# Fitting a nanobody to a charged strand surface

How does a binder grip a surface crowded with charge? The target is an AP2-like integrase N-terminal domain-containing protein from Bacillus, and the site consists largely of β-strands, with lysines and arginines among a few acidic and nonpolar residues. Burying any of these charges means replacing the water around it with a suitable partner.

Target sequence: MKKRTKYDDVYIDDNGVIFYQIECQSEGKRIRKKCKVGSDGKPFLSAFEAHKEVTRLKRELNQRRSNDHL

Starting nanobody: QVQLQESGGGLVQAGGSLRLSCAASERTFSRLSVGWFRQAPGREREFLAQISWNRGDEYYAESVKDRTTISRDNAKNTVYLEMNNLNADDTGIYFCAAGRRFNPPLRTSFGYWGQGTQVTVSS

Structure prediction before any mutation:
């Protein structure tokens, strides 16, 4: 079970691990992205750090329109 | 070249759980994103979950997100799929797939595919 934080899309699991979840699309299907680490590959130290990461990701996804990304 | 081997399939009772493994002998497997798909007879191959190589981001199809977990053990060169609360609609061939890309799109990102393992859910 996940617990909400004061930041949208940022949660804490039963083990105390901070993660974010967002909905996105791939190949026309709705999928859920879940991420427990920052760009450095390490667990988030705070909900604020996860909040910053998910906010940046949402901005990038809104700017991308190509299926040939990668 | 990466050769993928699924295991853990078989007959499962409705309401039960499955745990599938996807293994490779190649050490570079830890640098591949790994996904799980399934295909019932006469249906399209369906994305279930993906774990990305660079940060371990997890992606789940919305239809199964509440009962599915993907995980990776790089020491064992293995990726696992756990799915709970199975029903007859979960019957099919489950495939693992791997690729060097870490972003969606899901299906076209994978260049390596296993042979598949059958999962049959009895009522």
């Amino acid at each position: 079970m996940k617990k909400r934080t004061k930041y949208d899309d940022v949660y804490i699991d039963d083990n105390g691990v901070i993660f974010y979840q967002i909905e996105c699309q791939s190949e026309g299907k709705r999928i859920r992205k879940k991420c427990k680490v920052g760009s450095d590959g390490k667990p988030f130290l705070s909900a604020f750090e996860a909040h910053k990461e998910v906010t940046r990701l949402k901005r990038e996804l809104n700017q991308r329109r190509s299926n040939d990304h990668l | 070249q990466v050769q993928l081997q699924e295991s853990g399939g078989g007959l499962v009772q409705a309401g039960g759980s499955l745990r599938l493994s996807c293994a490779a002998s190649e050490r570079t497997f830890s640098r591949l994103s790994v996904g799980w798909f399934r295909q019932a007879p006469g249906r399209e191959r369906e994305f279930l979950a993906q774990i990305s190589w660079n940060r371990g981001d997890e992606y789940y199809a919305e239809s199964v997100k509440d009962r599915t977990t993907i995980s990776r053990d790089n020491a064992k060169n293995t990726v696992y799929l756990e799915m709970n609360n199975l029903n007859a609609d979960d019957t099919g061939i489950y495939f693992c797939a791997a690729g060097r890309r870490f972003n969606p799109p899901l299906r076209t990102s994978f260049g390596y595919w296993g042979q598949g393992t059958q999962v049959t859910v009895s009522s």

Residues are numbered sequentially along each chain, without an antibody numbering scheme. Every structure and outcome here is computed, and none is measured. Each design is built from the running best and compared with it.

## 1. Tyr59 to Leu

The model suggests that Tyr59 to Leu, in CDR2, lowers affinity for the target. The tyrosine rests against target Ile31 and Lys33, whereas the leucine variant cannot be placed reliably. A broad ring may cover those side chains better than a shorter, branched group can.

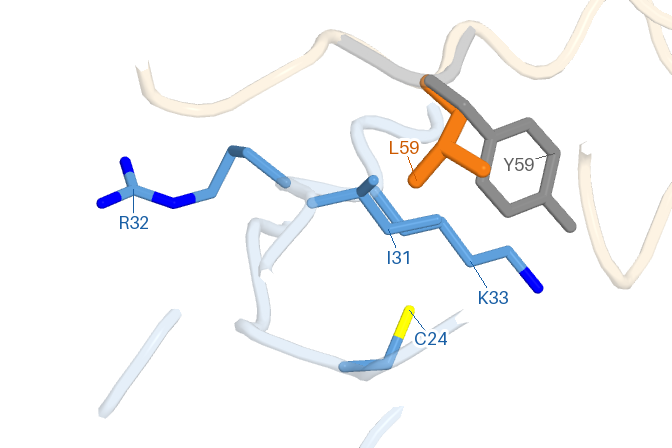
Tyr59 to Leu, overlaid on the earlier pose near target Ile31, Arg32 and Lys33, with the old side chain gray, the new one orange and target residues blue. Throughout, dashed lines are the polar contacts of just the one model drawn; the text follows the consensus of the predictions, so the two can differ.

## 2. Pro105 to Asn

What Pro105 to Asn does, in the prediction, is reduce binding. This CDR3 proline only grazes target Ser26, yet with asparagine the binding arrangement becomes uncertain. Proline restricts the backbone, so its contribution may lie in shaping the loop.

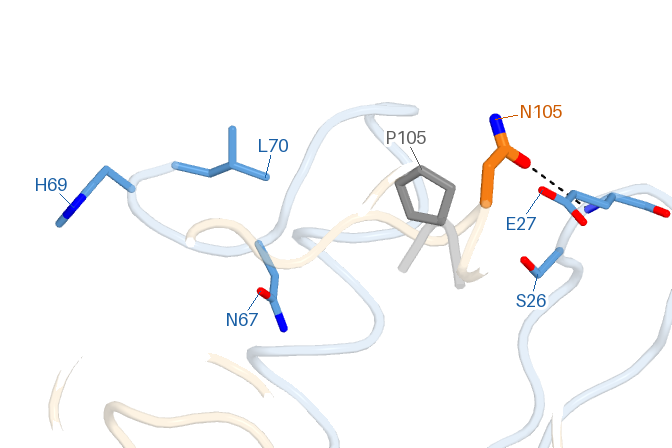
Pro105 to Asn, near target Ser26 and Glu27.

## 3. Asn103 to His

Carrying Asn103 to His, the binder is expected to attach about as firmly as before. Neither side chain at this CDR3 position keeps a consistent contact with the target, which may explain the indifference. The starting design remains the running best.

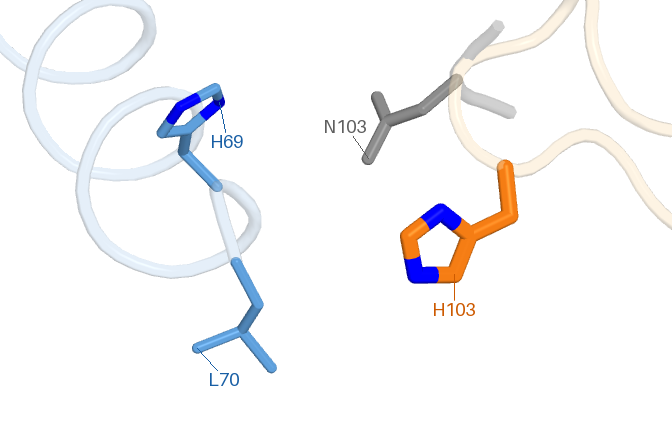
Asn103 to His, with target His69 and Leu70.

## 4. Arg55 to Leu

Taken on its own, Arg55 to Leu in CDR2 appears to favor predicted binding. The arginine touches target Ser39 and forms a salt bridge with target Glu53, but also sits near the target's positive Lys33 and Arg56. Leucine settles against target Val37, plausibly replacing repulsion with a nonpolar contact.

Elsewhere, binder Lys65 gains a salt bridge with target Glu23 and binder Asp66 gains one with target Arg32, while binder Glu58 loses its bridge to target Lys36. Leu55 is carried forward in the new running best.

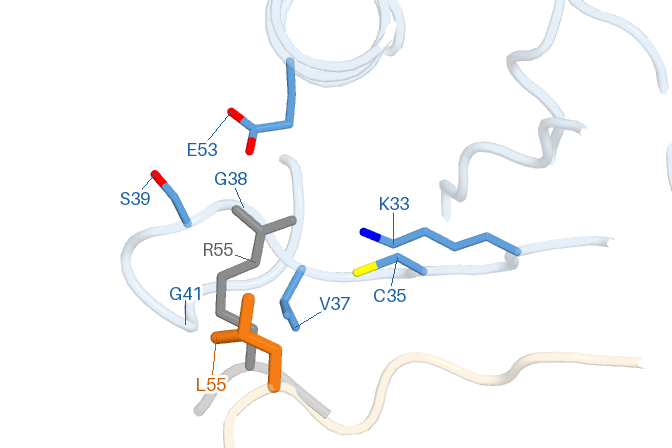
Arg55 to Leu, with target Lys33, Val37, Ser39 and Glu53.

## 5. Thr108 to Leu

The binder carrying Thr108 to Leu is predicted to underperform the running best by a wide margin. The CDR3 threonine just brushes target Glu27, and the variant has no dependable placement. Such a faint contact does not explain so large a loss.

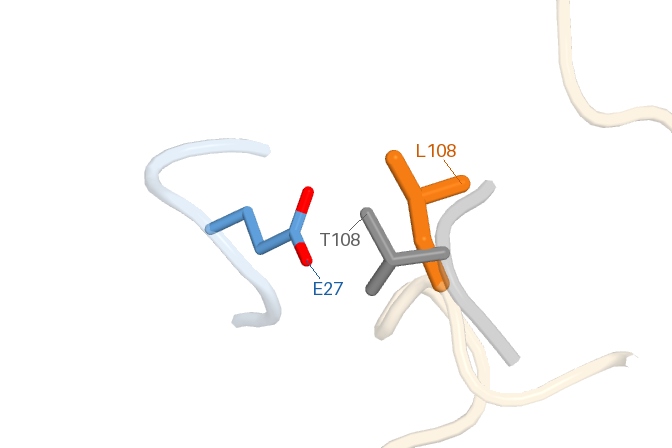
Thr108 to Leu, beside target Glu27.

## 6. Leu55 to Phe

The model suggests that Leu55 to Phe leaves affinity lower than before. Leucine lies against target Val37, but with phenylalanine the complex is poorly defined. Both are nonpolar, so the rigid, bulkier ring may simply fit this spot less well.

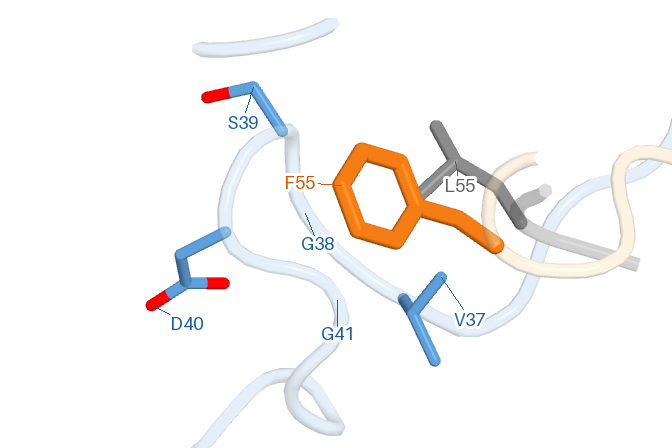
Leu55 to Phe, beside the target loop from Val37 to Gly41.

## 7. Glu58 to Tyr

Glu58 to Tyr, in CDR2, sharply reduces computed binding. The glutamate's backbone hydrogen-bonds to that of target Lys34, and the variant no longer docks convincingly. Tyrosine could make the same backbone bond, so the loss may reflect added bulk or the removal of negative charge near a basic surface.

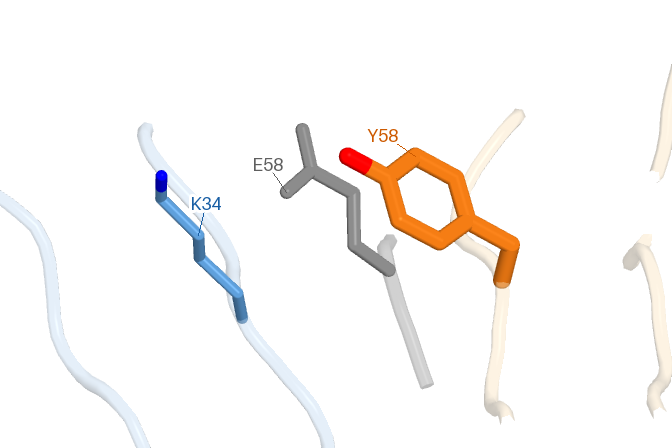
Glu58 to Tyr, beside target Lys34.

## 8. Pro105 to Asp

Carrying Pro105 to Asp, the binder is expected to attach far less firmly. Proline lightly contacts target Ser26 and Glu27, while the aspartate variant's position is unresolved. Like asparagine, aspartate removes a backbone restraint, and its charge may also repel target Glu27.

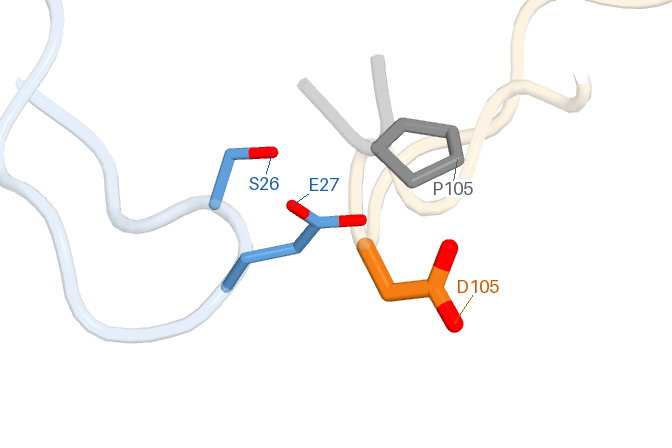
Pro105 to Asp, overlaid on the earlier pose near target Ser26 and Glu27.

## 9. Leu55 to His and Leu106 to Phe

Taken together, Leu55 to His and Leu106 to Phe appear to disfavor predicted binding strongly. Beforehand, Leu55 meets target Val37 and Leu106, in CDR3, meets target Glu27. Afterward, no trustworthy arrangement emerges. Either ring could fit poorly, and this design cannot separate their effects.

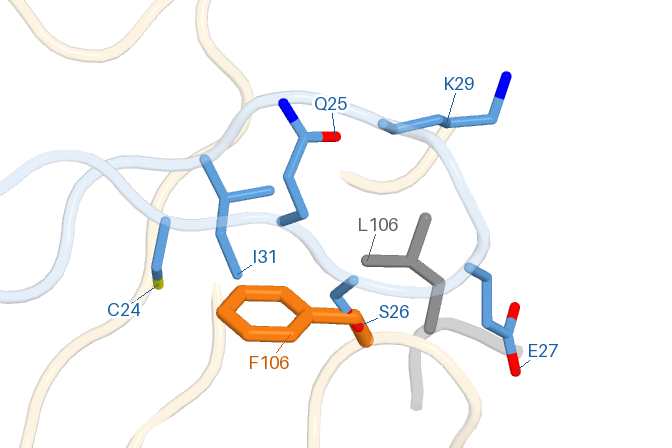
Leu106 to Phe, overlaid on the earlier pose near target Ser26, Glu27 and Ile31.

## 10. Asp57 to Asn and Pro104 to Ser

With Asp57 to Asn and Pro104 to Ser, the binder falls far short of the running best in modelled binding. Asp57, in CDR2, contacts target Lys33 and Cys35 and forms a salt bridge with that lysine, while Pro104, in CDR3, touches target Ser26. The variant's placement is uncertain. Asparagine removes a charge and serine may loosen the loop, but neither alone can be assigned the loss.

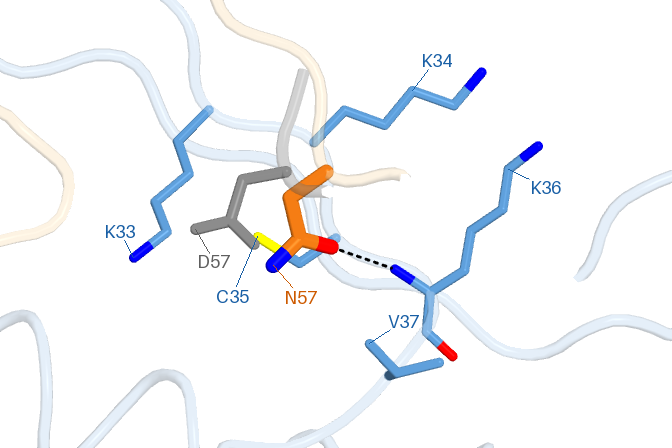
Asp57 to Asn, near target Lys33, Lys34 and Cys35.

## 11. Pro104 to Tyr

The model suggests that Pro104 to Tyr weakens affinity. Proline sits against target Ser26, whereas the larger tyrosine only skims target Ser26 and Arg64. Binder Leu55 also loses its contact with target Val37, suggesting that a change in CDR3 can shift the fit in CDR2.

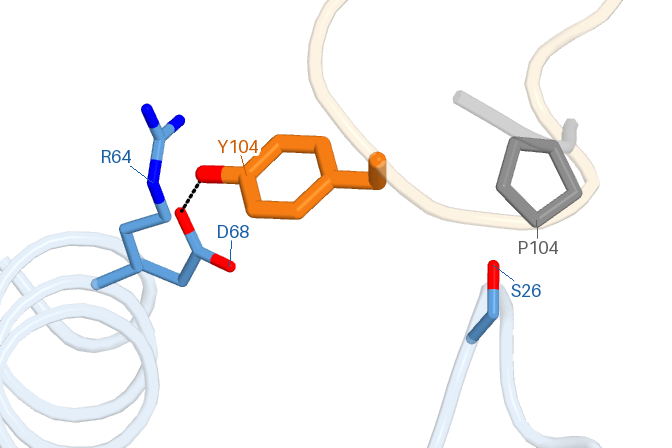
Pro104 to Tyr, with the old binder overlaid on the new pose near target Ser26 and Arg64.

## 12. Pro105 to Gly

What Pro105 to Gly does is reduce predicted binding. The proline's light contacts with target Ser26 and Glu27 give way to an ill-defined complex. Glycine adds neither bulk nor charge, so lost backbone restraint is a plausible cause shared with the asparagine and aspartate variants.

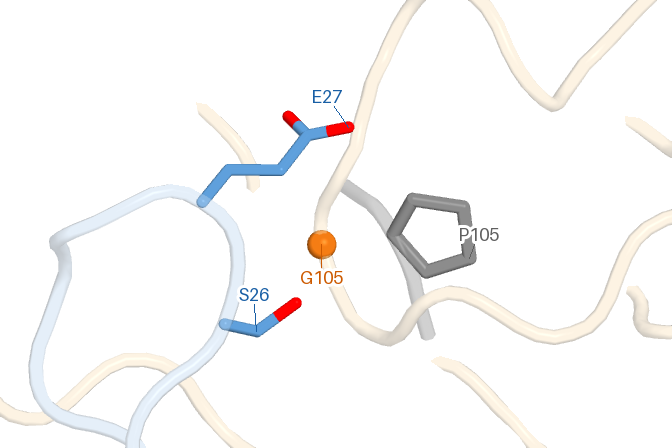
Pro105 to Gly, overlaid on the earlier pose near target Ser26 and Glu27.

## 13. Tyr59 to Leu, with Leu55 present

Carrying Tyr59 to Leu alongside Leu55, the binder is expected to attach much less firmly than the running best. Again the ring that covers target Ile31 and Lys33 is removed, and again the model cannot settle on a placement. Agreement across both backgrounds suggests that nonpolar character alone is insufficient here.

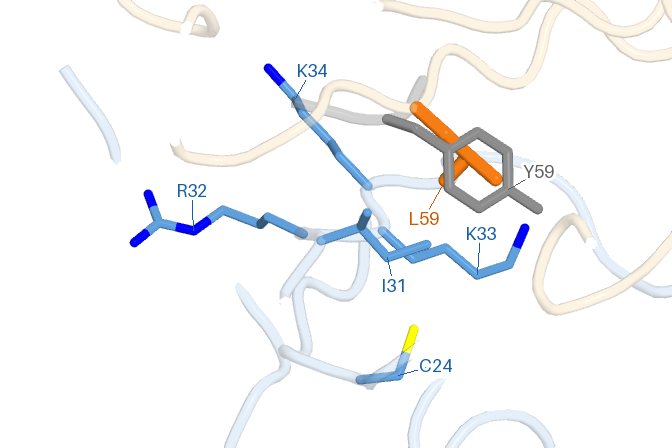
Tyr59 to Leu, near target Ile31, Arg32 and Lys33.

## 14. Pro104 to Val

By itself, Pro104 to Val appears to disfavor computed binding. Valine keeps the contact with target Ser26, and binder Arg107 even gains a salt bridge with target Glu27. The contacts therefore do not explain the decline. As with tyrosine, losing proline's backbone geometry may be the cost.

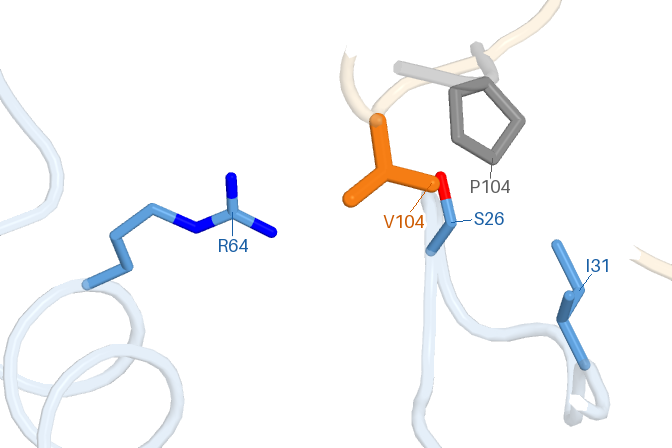
Pro104 to Val, with target Ser26, Ile31 and Arg64.

## 15. Asp57 to Gly

The binder carrying Asp57 to Gly trails the running best in predicted binding. Glycine has no side chain to meet target Cys35 or pair with target Lys33, and the variant's docking is doubtful. This isolated mutation suggests that the acidic side chain contributes, although added flexibility could also matter.

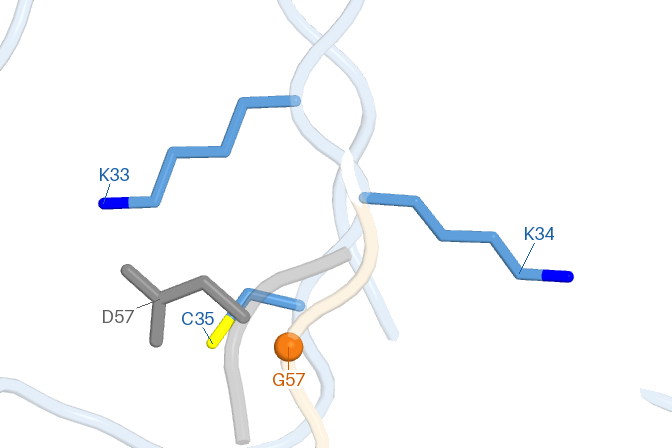
Asp57 to Gly, near target Lys33, Lys34 and Cys35.

## 16. Asp57 to Glu

The model suggests that Asp57 to Glu leaves affinity much higher than before. Glutamate retains the contacts with target Lys33 and Cys35, including the salt bridge to the lysine, and binder Leu106 gains a contact with target Ile31. The extra methylene may let the charges pair at a more comfortable distance, allowing the binder to seat better. Glu57 joins Leu55 in the running best.

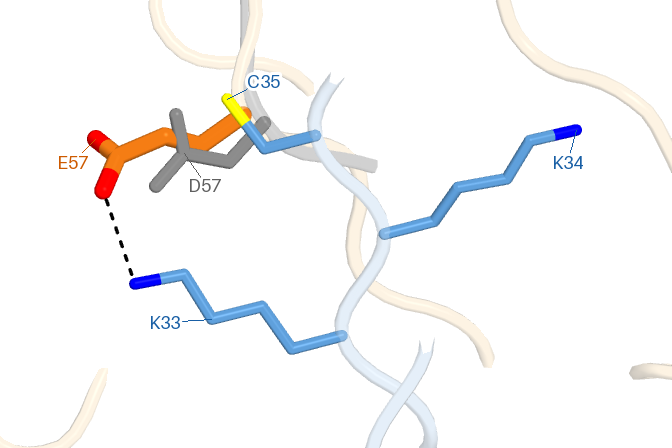
Asp57 to Glu, near target Lys33, Lys34 and Cys35.

## 17. Ser52 to Thr and Arg107 to Gln

What Ser52 to Thr and Arg107 to Gln do together is boost predicted binding. Position 52, in CDR2, has no lasting target contact before or after. In CDR3, the contact of Arg107 with target Glu27 disappears with glutamine, and binder Leu106 loses touch with target Ser26.

These contacts do not account for the gain. Less positive charge facing a basic target could help, as could better support within CDR2, but neither mutation is isolated. Both are carried forward.

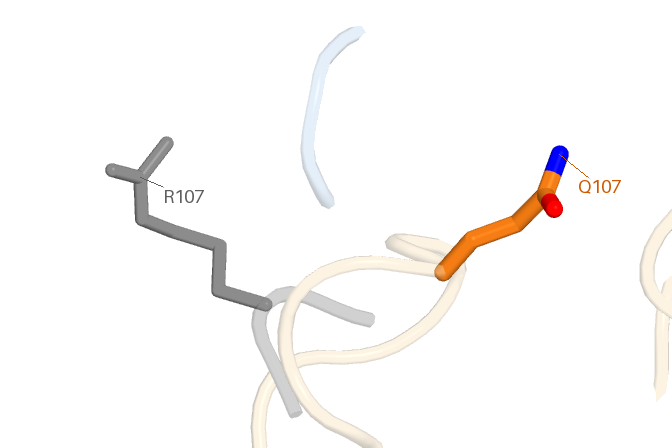
Arg107 to Gln, with the old binder overlaid on the new pose and no target residue close enough to draw.

## 18. Asn103 to Pro and Pro104 to Gly

Carrying Asn103 to Pro and Pro104 to Gly, the binder is expected to attach less firmly. Asn103 had only a glancing contact with target Arg64, Pro104 no longer had a persistent one with the target, and neither replacement engages it consistently. Moving the proline may reshape CDR3 unfavorably, though the two effects cannot be separated.

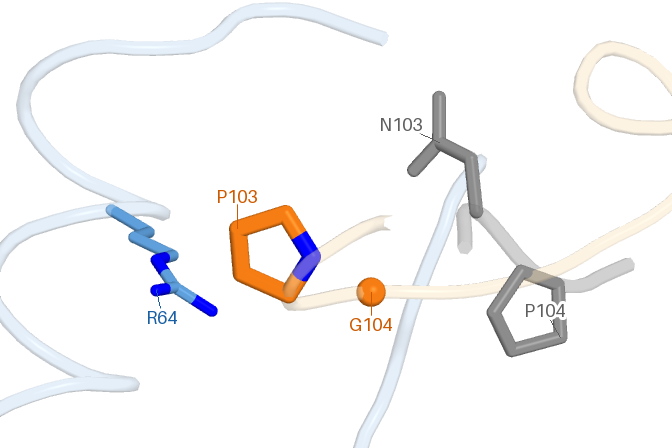
Asn103 to Pro and Pro104 to Gly, with the old binder overlaid on the new pose near target Arg64.

## What this target wants from a binder

The best design overall is design 17, which carries Ser52 to Thr, Arg55 to Leu, Asp57 to Glu and Arg107 to Gln. It is predicted to bind far better than the start, with a confidently modelled interface.

Final nanobody: QVQLQESGGGLVQAGGSLRLSCAASERTFSRLSVGWFRQAPGREREFLAQITWNLGEEYYAESVKDRTTISRDNAKNTVYLEMNNLNADDTGIYFCAAGRRFNPPLQTSFGYWGQGTQVTVSS

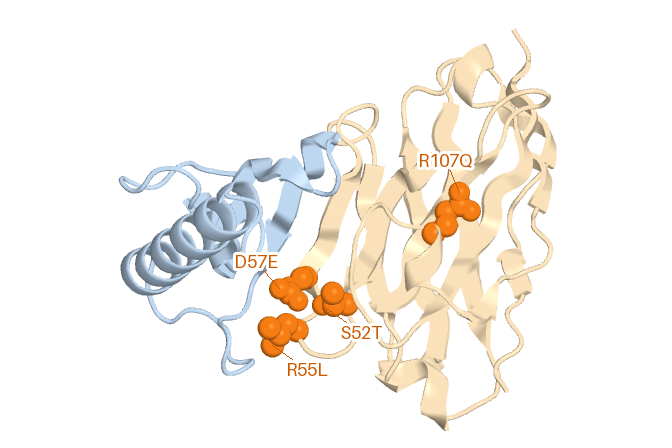
The whole final complex, with the target pale blue, the binder pale orange and side chains that differ from the start as orange spheres.

The predictions favor a binder that lies along the target's strand. The backbones of binder Glu58, Tyr60 and Glu62 hydrogen-bond to those of target Lys34, Arg32 and Arg30, respectively. Framework charges accompany this pairing, with binder Lys65 bridging to target Glu23 and binder Asp66 to target Arg32, although some like charges remain close together.

In CDR2, the predictions favor leucine at 55 against target Val37, the longer acid glutamate at 57 against target Lys33, glutamate retained at 58, and tyrosine at 59 over target Ile31 and Lys33. In CDR3, where Leu106 rests against target Glu27, they favor keeping Pro104, Pro105 and Thr108 despite their sparse contacts. Thr52 and Gln107 are supported only as a pair.

The predictions argue against arginine or a bulky ring at binder position 55, stripping the acid from 57 or 58, trading the ring at 59 for leucine, and replacing the CDR3 prolines.